This site on the SnoaL-like domain-containing protein from Cutaneotrichosporon poses a problem of mixed charge. Acidic and basic side chains sit close together across its strands and loops, with little hydrophobic surface between them, so a binder that pairs with one charge risks approaching a like charge next door.

Target sequence: MSVPAHIQSFVDDFYAKSDARDKAAWVDCFTPDANLDLAGKVGKGSEGIGKVCDGVWEGLARRQHHVHGIYINPAVENDVVVLGSIDMDRKDGIEIRGVEWGGRMQLKDGKLADYKVWVLPPPAKSG

Starting nanobody (VHH): EVQLVESGGGVVQPGGSLRLSCVASRIIVSKSEMAWYRQTPGNQRDWLATINKRAIELYADSVKGRFTVSRDNAKNTVYLQMNSLRPEDTALYYCRDFDRSYWGQGTLVTVSS

The predicted pose of the binder on its target:
């Protein structure tokens, strides 16, 4: 089953806006009363979601999402799972690469009504 | 091999200006997210400014209004215009390509009264 074009376009645009640091455009991807949960950082509505956006940039000079897969449930319209990774560059010059995440999106009328992200921490040191 | 060559550092008095250059080879600066950092001895590097692939400029609060990042695509060069320099701006200045995790060699800026 191929991913519908409107879902592919939404996902590409959503992460591009996030990586561009375009807070207003990124928040506009959500419905006015949407729920956001970024690995326990919770926001509701445009104002709350905007505050979460500010928080994810703290201490970072760069964020770059990489989408690895988009998965849909053909029985539940607009219920989308996205798997990917993120690269980050800290303001102190430390590089963070390949942090894996998964996200579940519930779309309504071309906007995101609910978005929940799980983030896998880097592997623990084996010693 | 990717090379980033910084130049334009020197000794200036407080309130002075300098323009740093970062000439790149084996990458295309207009297709890269390029940044300036600086470092003093014994400290971590400190991010100053970024110019991204869409030419959007971002600045650290400590330099906003005094420093300007720009690029010349024909010369494959990124610039840092530094105005109203202060003694605390004394540092080794680095150009960086985020996409390739590459650091330049640095150029020394000394602001002395």
């Amino acid at each position: 089953m191929s991913v519908p074009a409107h879902i592919q376009s939404f996902v590409d645009d959503f992460y591009a806006k996030s990586d561009a640091r375009d807070k207003a455009a990124w928040v506009d991807c959500f419905t006015p009363d949407a729920n956001l949960d970024l690995a326990g950082k919770v926001g509701k509505g445009s104002e709350g979601i905007g505050k979460v956006c500010d928080g994810v940039w703290e201490g970072l000079a760069r964020r770059q999402h990489h989408v690895h897969g988009i998965y849909i449930n053909p029985a539940v319209e607009n219920d989308v799972v996205v798997l990917g990774s993120i690269d980050m560059d800290r303001k102190d010059g430390i590089e963070i690469r390949g942090v894996e995440w998964g996200g579940r999106m519930q779309l309504k009328d071309g906007k995101l009504a609910d978005y929940k992200v799980w983030v896998l921490p880097p592997p623990a040191k084996s010693g | 091999e990717v090379q980033l060559v910084e130049s334009g550092g020197g000794v200036v008095q407080p309130g002075g200006s300098l323009r740093l250059s970062c000439v790149a080879s084996r990458i295309i600066v207009s297709k890269s997210e390029m940044a300036w950092y600086r470092q003093t001895p014994g400290n971590q590097r400190d991010w100053l400014a970024t110019i991204n692939k869409r030419a959007i400029e971002l600045y650290a609060d400590s330099v906003k209004g005094r420093f300007t990042v720009s690029r010349d695509n024909a010369k494959n060069t990124v610039y840092l215009q530094m105005n109203s320099l202060r003694p605390e701006d004394t540092a080794l200045y680095y150009c960086r390509d985020f996409d390739r995790s590459y650091w330049g060699q640095g150029t020394l800026v000394t602001v002395s009264s």

All structures and binding effects described here are computed predictions, not measurements. Numbering is sequential along each chain and follows no antibody scheme.

In the starting model, the binder's framework residues Y37, Q44, W47 and W103 meet the target's R90 to G93 stretch. CDR3 faces target R62, D89, E95 and R97, while CDR1 also reaches R62 and CDR2 reaches R21. Each variant is made from the current lead, the best design up to that point.

## Variant 1: R96K

Binder R96, in CDR3, forms salt bridges with target D89 and E95, rests against E95 and lies near the like charge of target R97. Placed in the starting design, R96K favorably shifts predicted binding. Lysine keeps both salt bridges and remains near R97. Its smaller charged group may fit this crowded spot better, though the contacts do not establish why. This variant becomes the current lead.

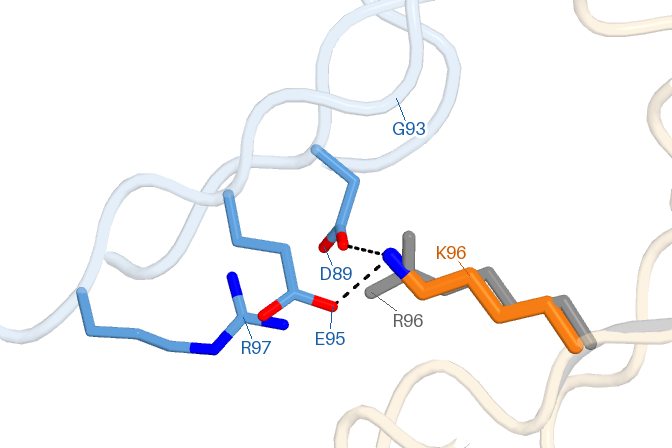
R96K with target D89, G93, E95 and R97, showing the old side chain in gray, the new one in orange and target residues in blue. Dashes in these pictures mark polar contacts in a single prediction; the description keeps to bonds found in a majority of the models.

## Variant 2: F98N and S101W

In CDR3, F98 lies against target R62 and D89, and S101 hydrogen-bonds to target E95 and R97. By the model's reckoning, this variant is a far weaker binder than the current lead. No reliable bound arrangement emerges. Lost aromatic packing, crowding by tryptophan or both could be responsible.

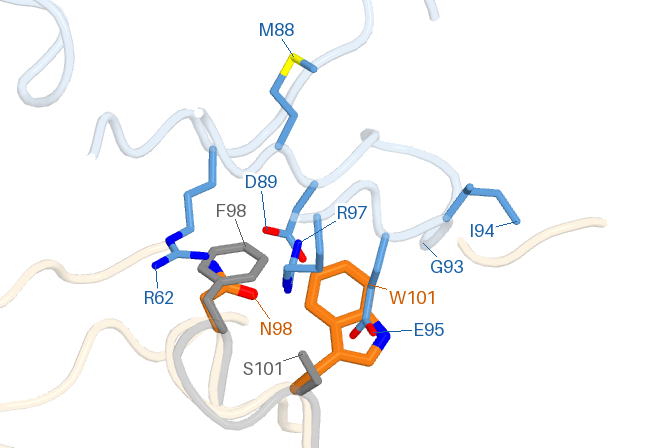
F98N and S101W overlaid on the earlier design's pose, near target R62, D89, E95 and R97.

## Variant 3: L58Y

L58, in CDR2, leans on target R21. With L58Y included, the binder is expected to outbind the current lead. Tyrosine retains that contact, extends over target A20 and hydrogen-bonds to the A20 backbone. A ring tipped with a hydroxyl probably suits a patch that offers both packing surface and exposed backbone. L58Y joins R96K in the current lead.

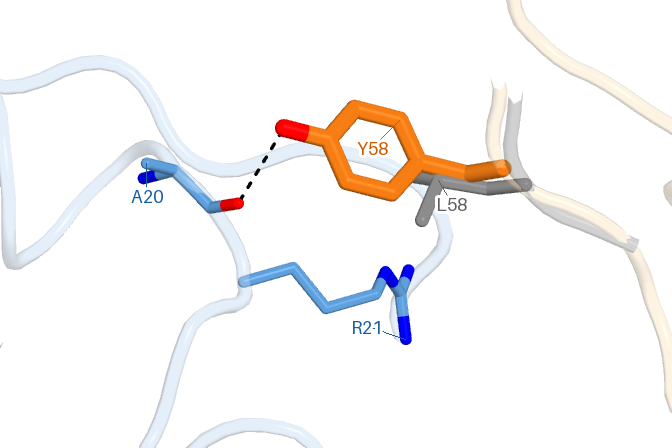
L58Y with target A20 and R21.

## Variant 4: E57L

E57, also in CDR2, makes no lasting contact with the target. If the binder acquires E57L, the modelled complex is about as stable as before. Leucine does not engage the target either, which may explain why removing the charge matters so little. The change is not adopted here.

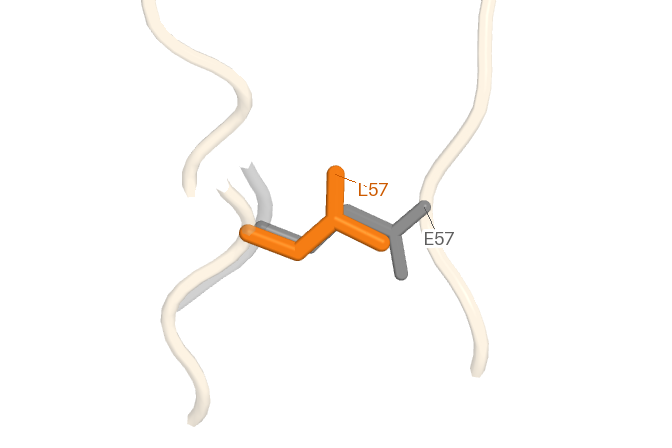
E57L, with no target residue near enough to be drawn.

## Variant 5: Y58W and F98W

Binder Y58 contacts target A20 and R21, while F98 covers target R62 and D89. Placing tryptophan at both positions shifts predicted binding very unfavorably. W58 touches A20 but loses the hydrogen bond and the R21 contact. W98 adds target A61 to its neighbors, yet binder Y37 no longer rests on target K91. The larger rings may unseat the binder, though this pair cannot apportion the blame.

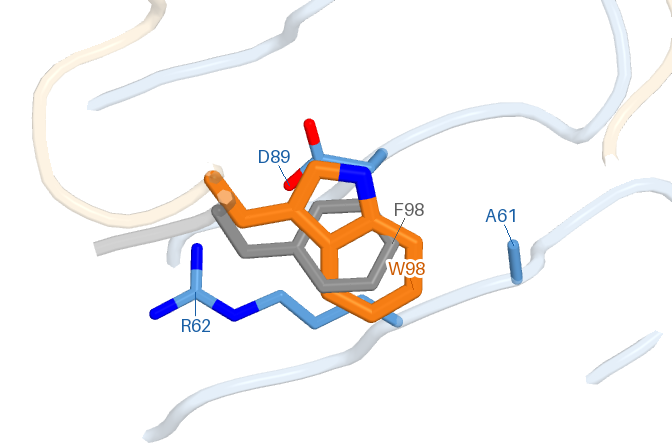
F98W with target A61, R62 and D89.

## Variant 6: S101H

In the current lead, S101 hydrogen-bonds to target R97. The model rates the S101H variant a weaker binder. Histidine keeps a hydrogen bond to R97 and presses against target E95 and R97, but binder K96 loses its salt bridge to target D89. The added bulk may disturb the neighboring charge pairing.

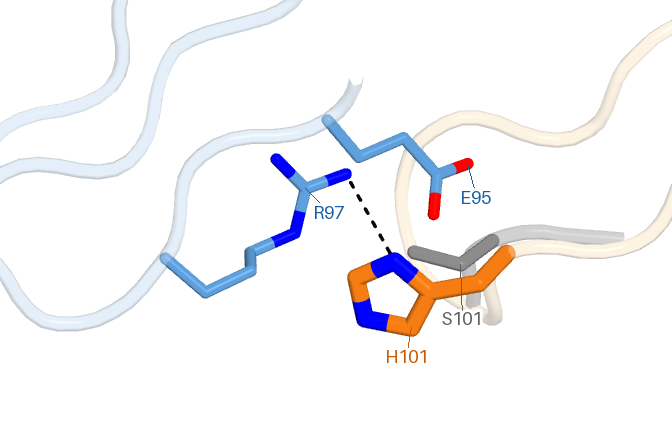
S101H with target E95 and R97.

## Variant 7: Y58E and F98M

These changes replace the binder's Y58 ring, on target A20 and R21, and its F98 ring, on target R62 and D89. With both included, the binder is predicted to fall far short of the current lead. E58 forms a salt bridge with R21, M98 touches target A61, R62 and D89, and binder W103 gains a hydrogen bond to target E95. These gains apparently cannot offset losing the rings, the A20 contacts and the packing of binder Y37 against target K91.

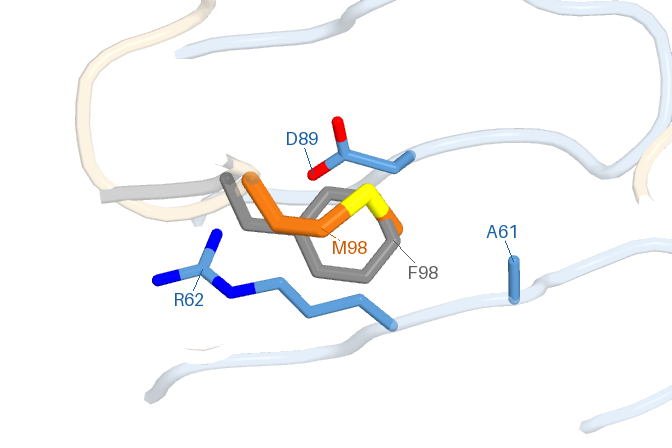
F98M with target A61, R62 and D89.

## Variant 8: F98W

Here the only change enlarges the CDR3 ring that sits on target R62 and D89. With F98W, the complex is predicted to be far less stable, and the model cannot place the binder with confidence. Aromatic character alone is therefore not enough, and size or shape probably matters. This change could account for the result of variant 5 without Y58W.

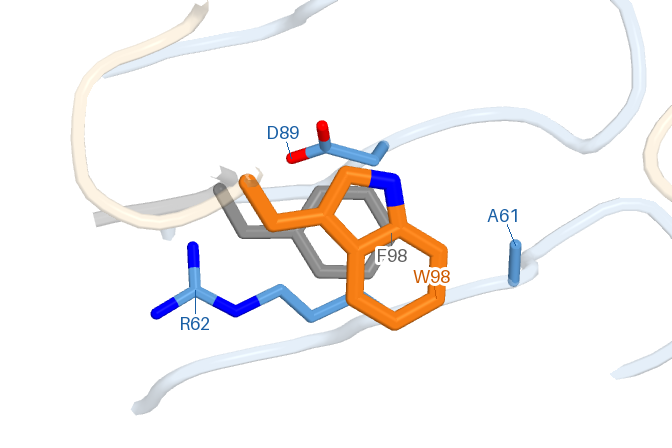
F98W with target A61, R62 and D89.

## Variant 9: K96D

Binder K96 pairs with target D89 and E95, close to target R97. Introduced into the current lead, K96D shifts computed binding sharply for the worse, leaving no dependable pose. Aspartate might complement R97, but it would also face two acids, and that repulsion together with the lost salt bridges likely dominates.

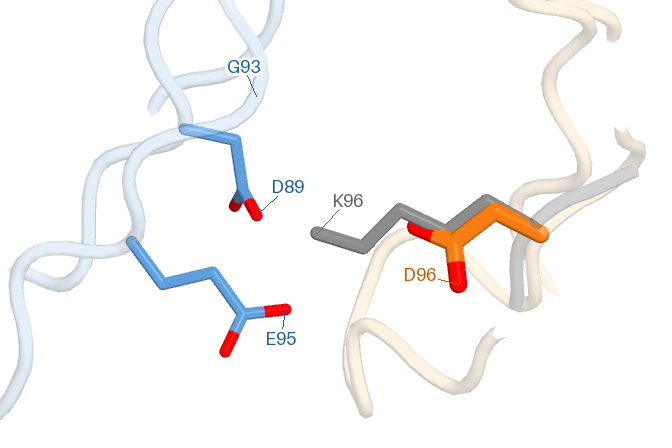
K96D overlaid on the earlier design's pose, with target D89, G93 and E95.

## Variant 10: K96T and F98L

Both binder residues meet target D89, with K96 also reaching target E95 and F98 target R62. By the model's estimate, this variant binds far more weakly than the current lead. Its position on the target is uncertain. Threonine cannot form salt bridges and leucine has no flat face, so either change could contribute.

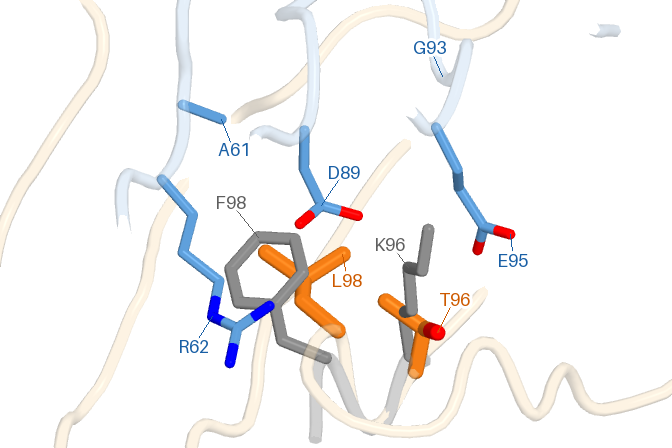
K96T and F98L overlaid on the earlier design's pose, near target R62, D89 and E95.

## Variant 11: F98M

This change swaps the binder's ring on target R62 and D89 for a flexible hydrophobic chain. Carrying F98M, the binder is expected to underperform the current lead by a wide margin. Methionine touches target A61, R62 and D89 and adds a backbone hydrogen bond to R62. Elsewhere, binder E33 loses its salt bridge to R62, Y37 its packing against target K91, and Y58 its packing against target A20. Phenylalanine may help seat the whole interface.

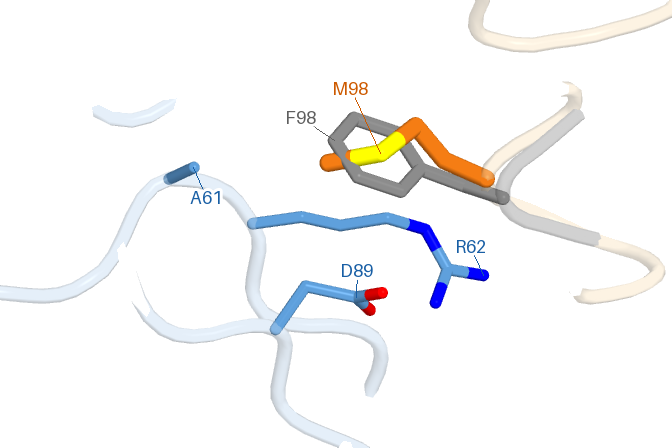
F98M with target A61, R62 and D89.

## Variant 12: F98K

F98K puts a positive charge where the binder's ring meets basic R62 and acidic D89 of the target. Once the binder acquires it, the computed complex is much less stable and has no well-defined arrangement. Any attraction to D89 is probably outweighed by loss of the ring and proximity to R62.

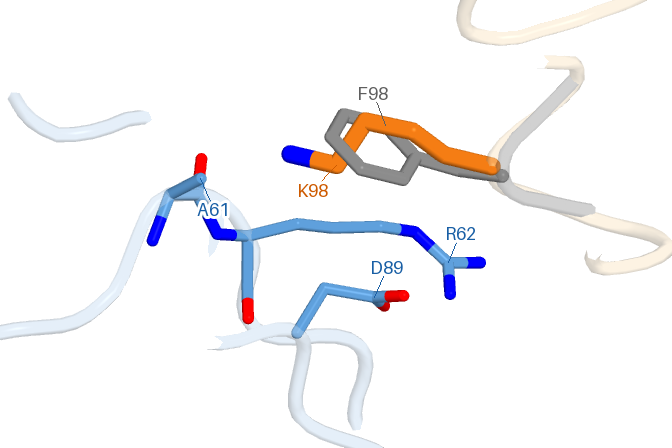
F98K overlaid on the earlier design's pose, with target A61, R62 and D89.

## Variant 13: Y58H

Binder Y58 spans target A20 and R21 and hydrogen-bonds to the A20 backbone. In the current lead, Y58H unfavorably shifts predicted binding. Histidine keeps only the R21 contact, much like the original leucine. It seems too short to reach the backbone as tyrosine does.

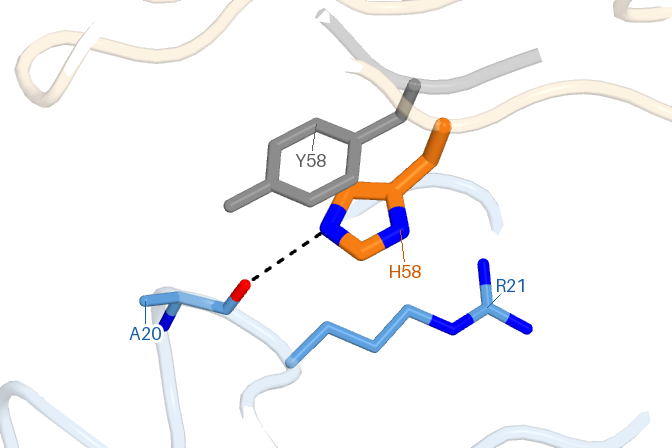
Y58H with target A20 and R21.

## Variant 14: D99Q

D99, in CDR3, forms a salt bridge with target R62. The model judges the D99Q variant a weaker binder than the current lead. Glutamine only grazes R62. Binder K96 is no longer close to target R97, but that relief apparently does not repay the lost charge pair.

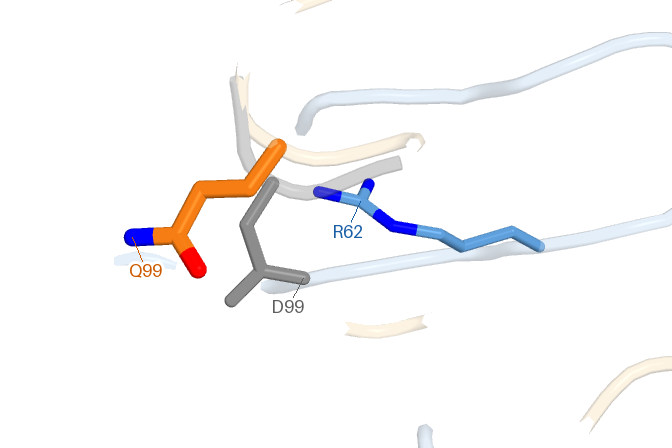
D99Q with target R62.

## Variant 15: E33F and S101T

E33, in CDR1, lies against target R62 and forms a salt bridge with it, while binder S101 hydrogen-bonds to target R97. With these changes, the binder is predicted to trail far behind the current lead. No trustworthy pose is found. A bulky neutral ring beside R62 is a plausible cause, but threonine's extra methyl group cannot be ruled out.

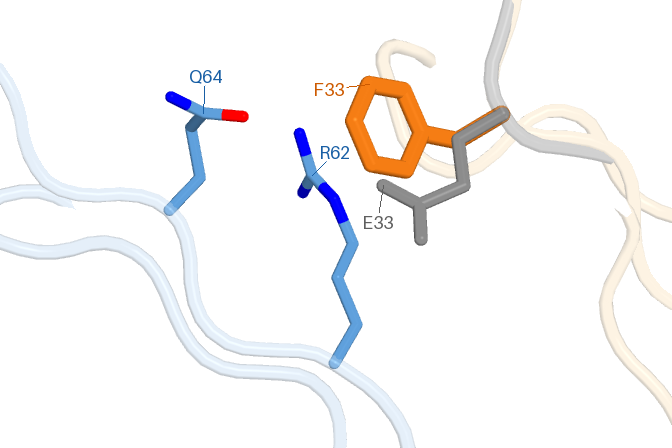
E33F overlaid on the earlier design's pose, with target R62 and Q64.

## Variant 16: T50S and E57L

In CDR2, T50 just brushes target A61, and E57 has no steady partner on the target. Assuming the binder acquires both changes, the complex is predicted to be more stable. Neither new residue holds a target contact, and binder E33 loses its salt bridge to target R62, so the contacts do not explain the gain. E57L alone makes little difference, which points to T50S or to the combination. Both changes are kept.

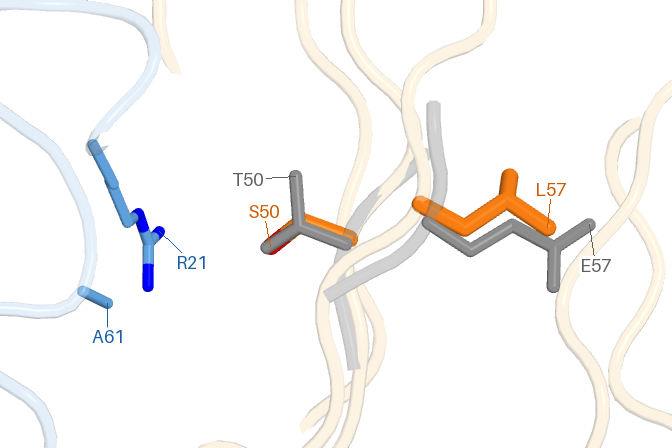
T50S and E57L with target R21 and A61.

## The best design and what the target wants

Variant 16 is the best overall. It carries T50S, E57L, L58Y and R96K, and is predicted to bind far better than the starting design, with a confidently modelled interface.

Final sequence: EVQLVESGGGVVQPGGSLRLSCVASRIIVSKSEMAWYRQTPGNQRDWLASINKRAILYYADSVKGRFTVSRDNAKNTVYLQMNSLRPEDTALYYCKDFDRSYWGQGTLVTVSS

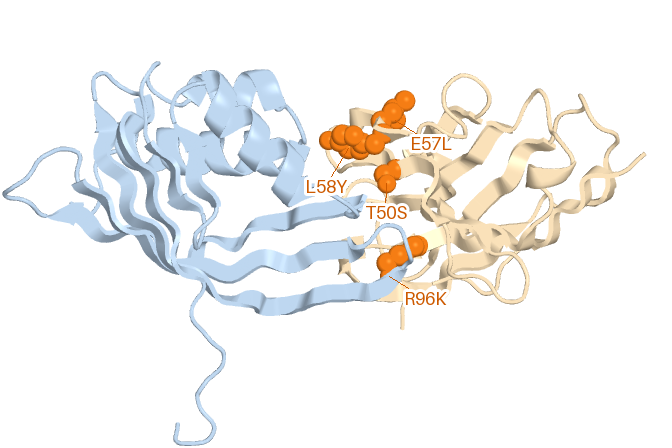
The final complex, with the target in pale blue, the binder in pale orange and side chains that differ from the start as orange spheres.

The predictions favor a CDR3 that matches the target's charges one by one. Binder position 96 wants a positive side chain, with lysine preferred to arginine, facing target D89 and E95, although only the E95 salt bridge persists in the final model. Position 99 wants an acid for target R62, and position 101 does well with a small hydrogen-bonding serine beside target R97. At position 98, phenylalanine against target R62 and D89 is favored over every replacement tried.

Outside CDR3, the predictions favor tyrosine at binder position 58, where it reaches both target R21 and the A20 backbone, and serine at 50 together with leucine at 57. Binder E33 stays against target R62, though its salt bridge appears dispensable. Framework Y37, Q44, W47 and W103 hold the target's R90 to G93 stretch in both the starting and final models, but alternatives there are untested.

The changes to avoid are replacing F98, reversing the charge at 96, neutralizing D99, shortening Y58 and putting a bulky ring at 101. New local contacts also deserve caution, since several variants gain them while losing others elsewhere and are predicted to bind more weakly.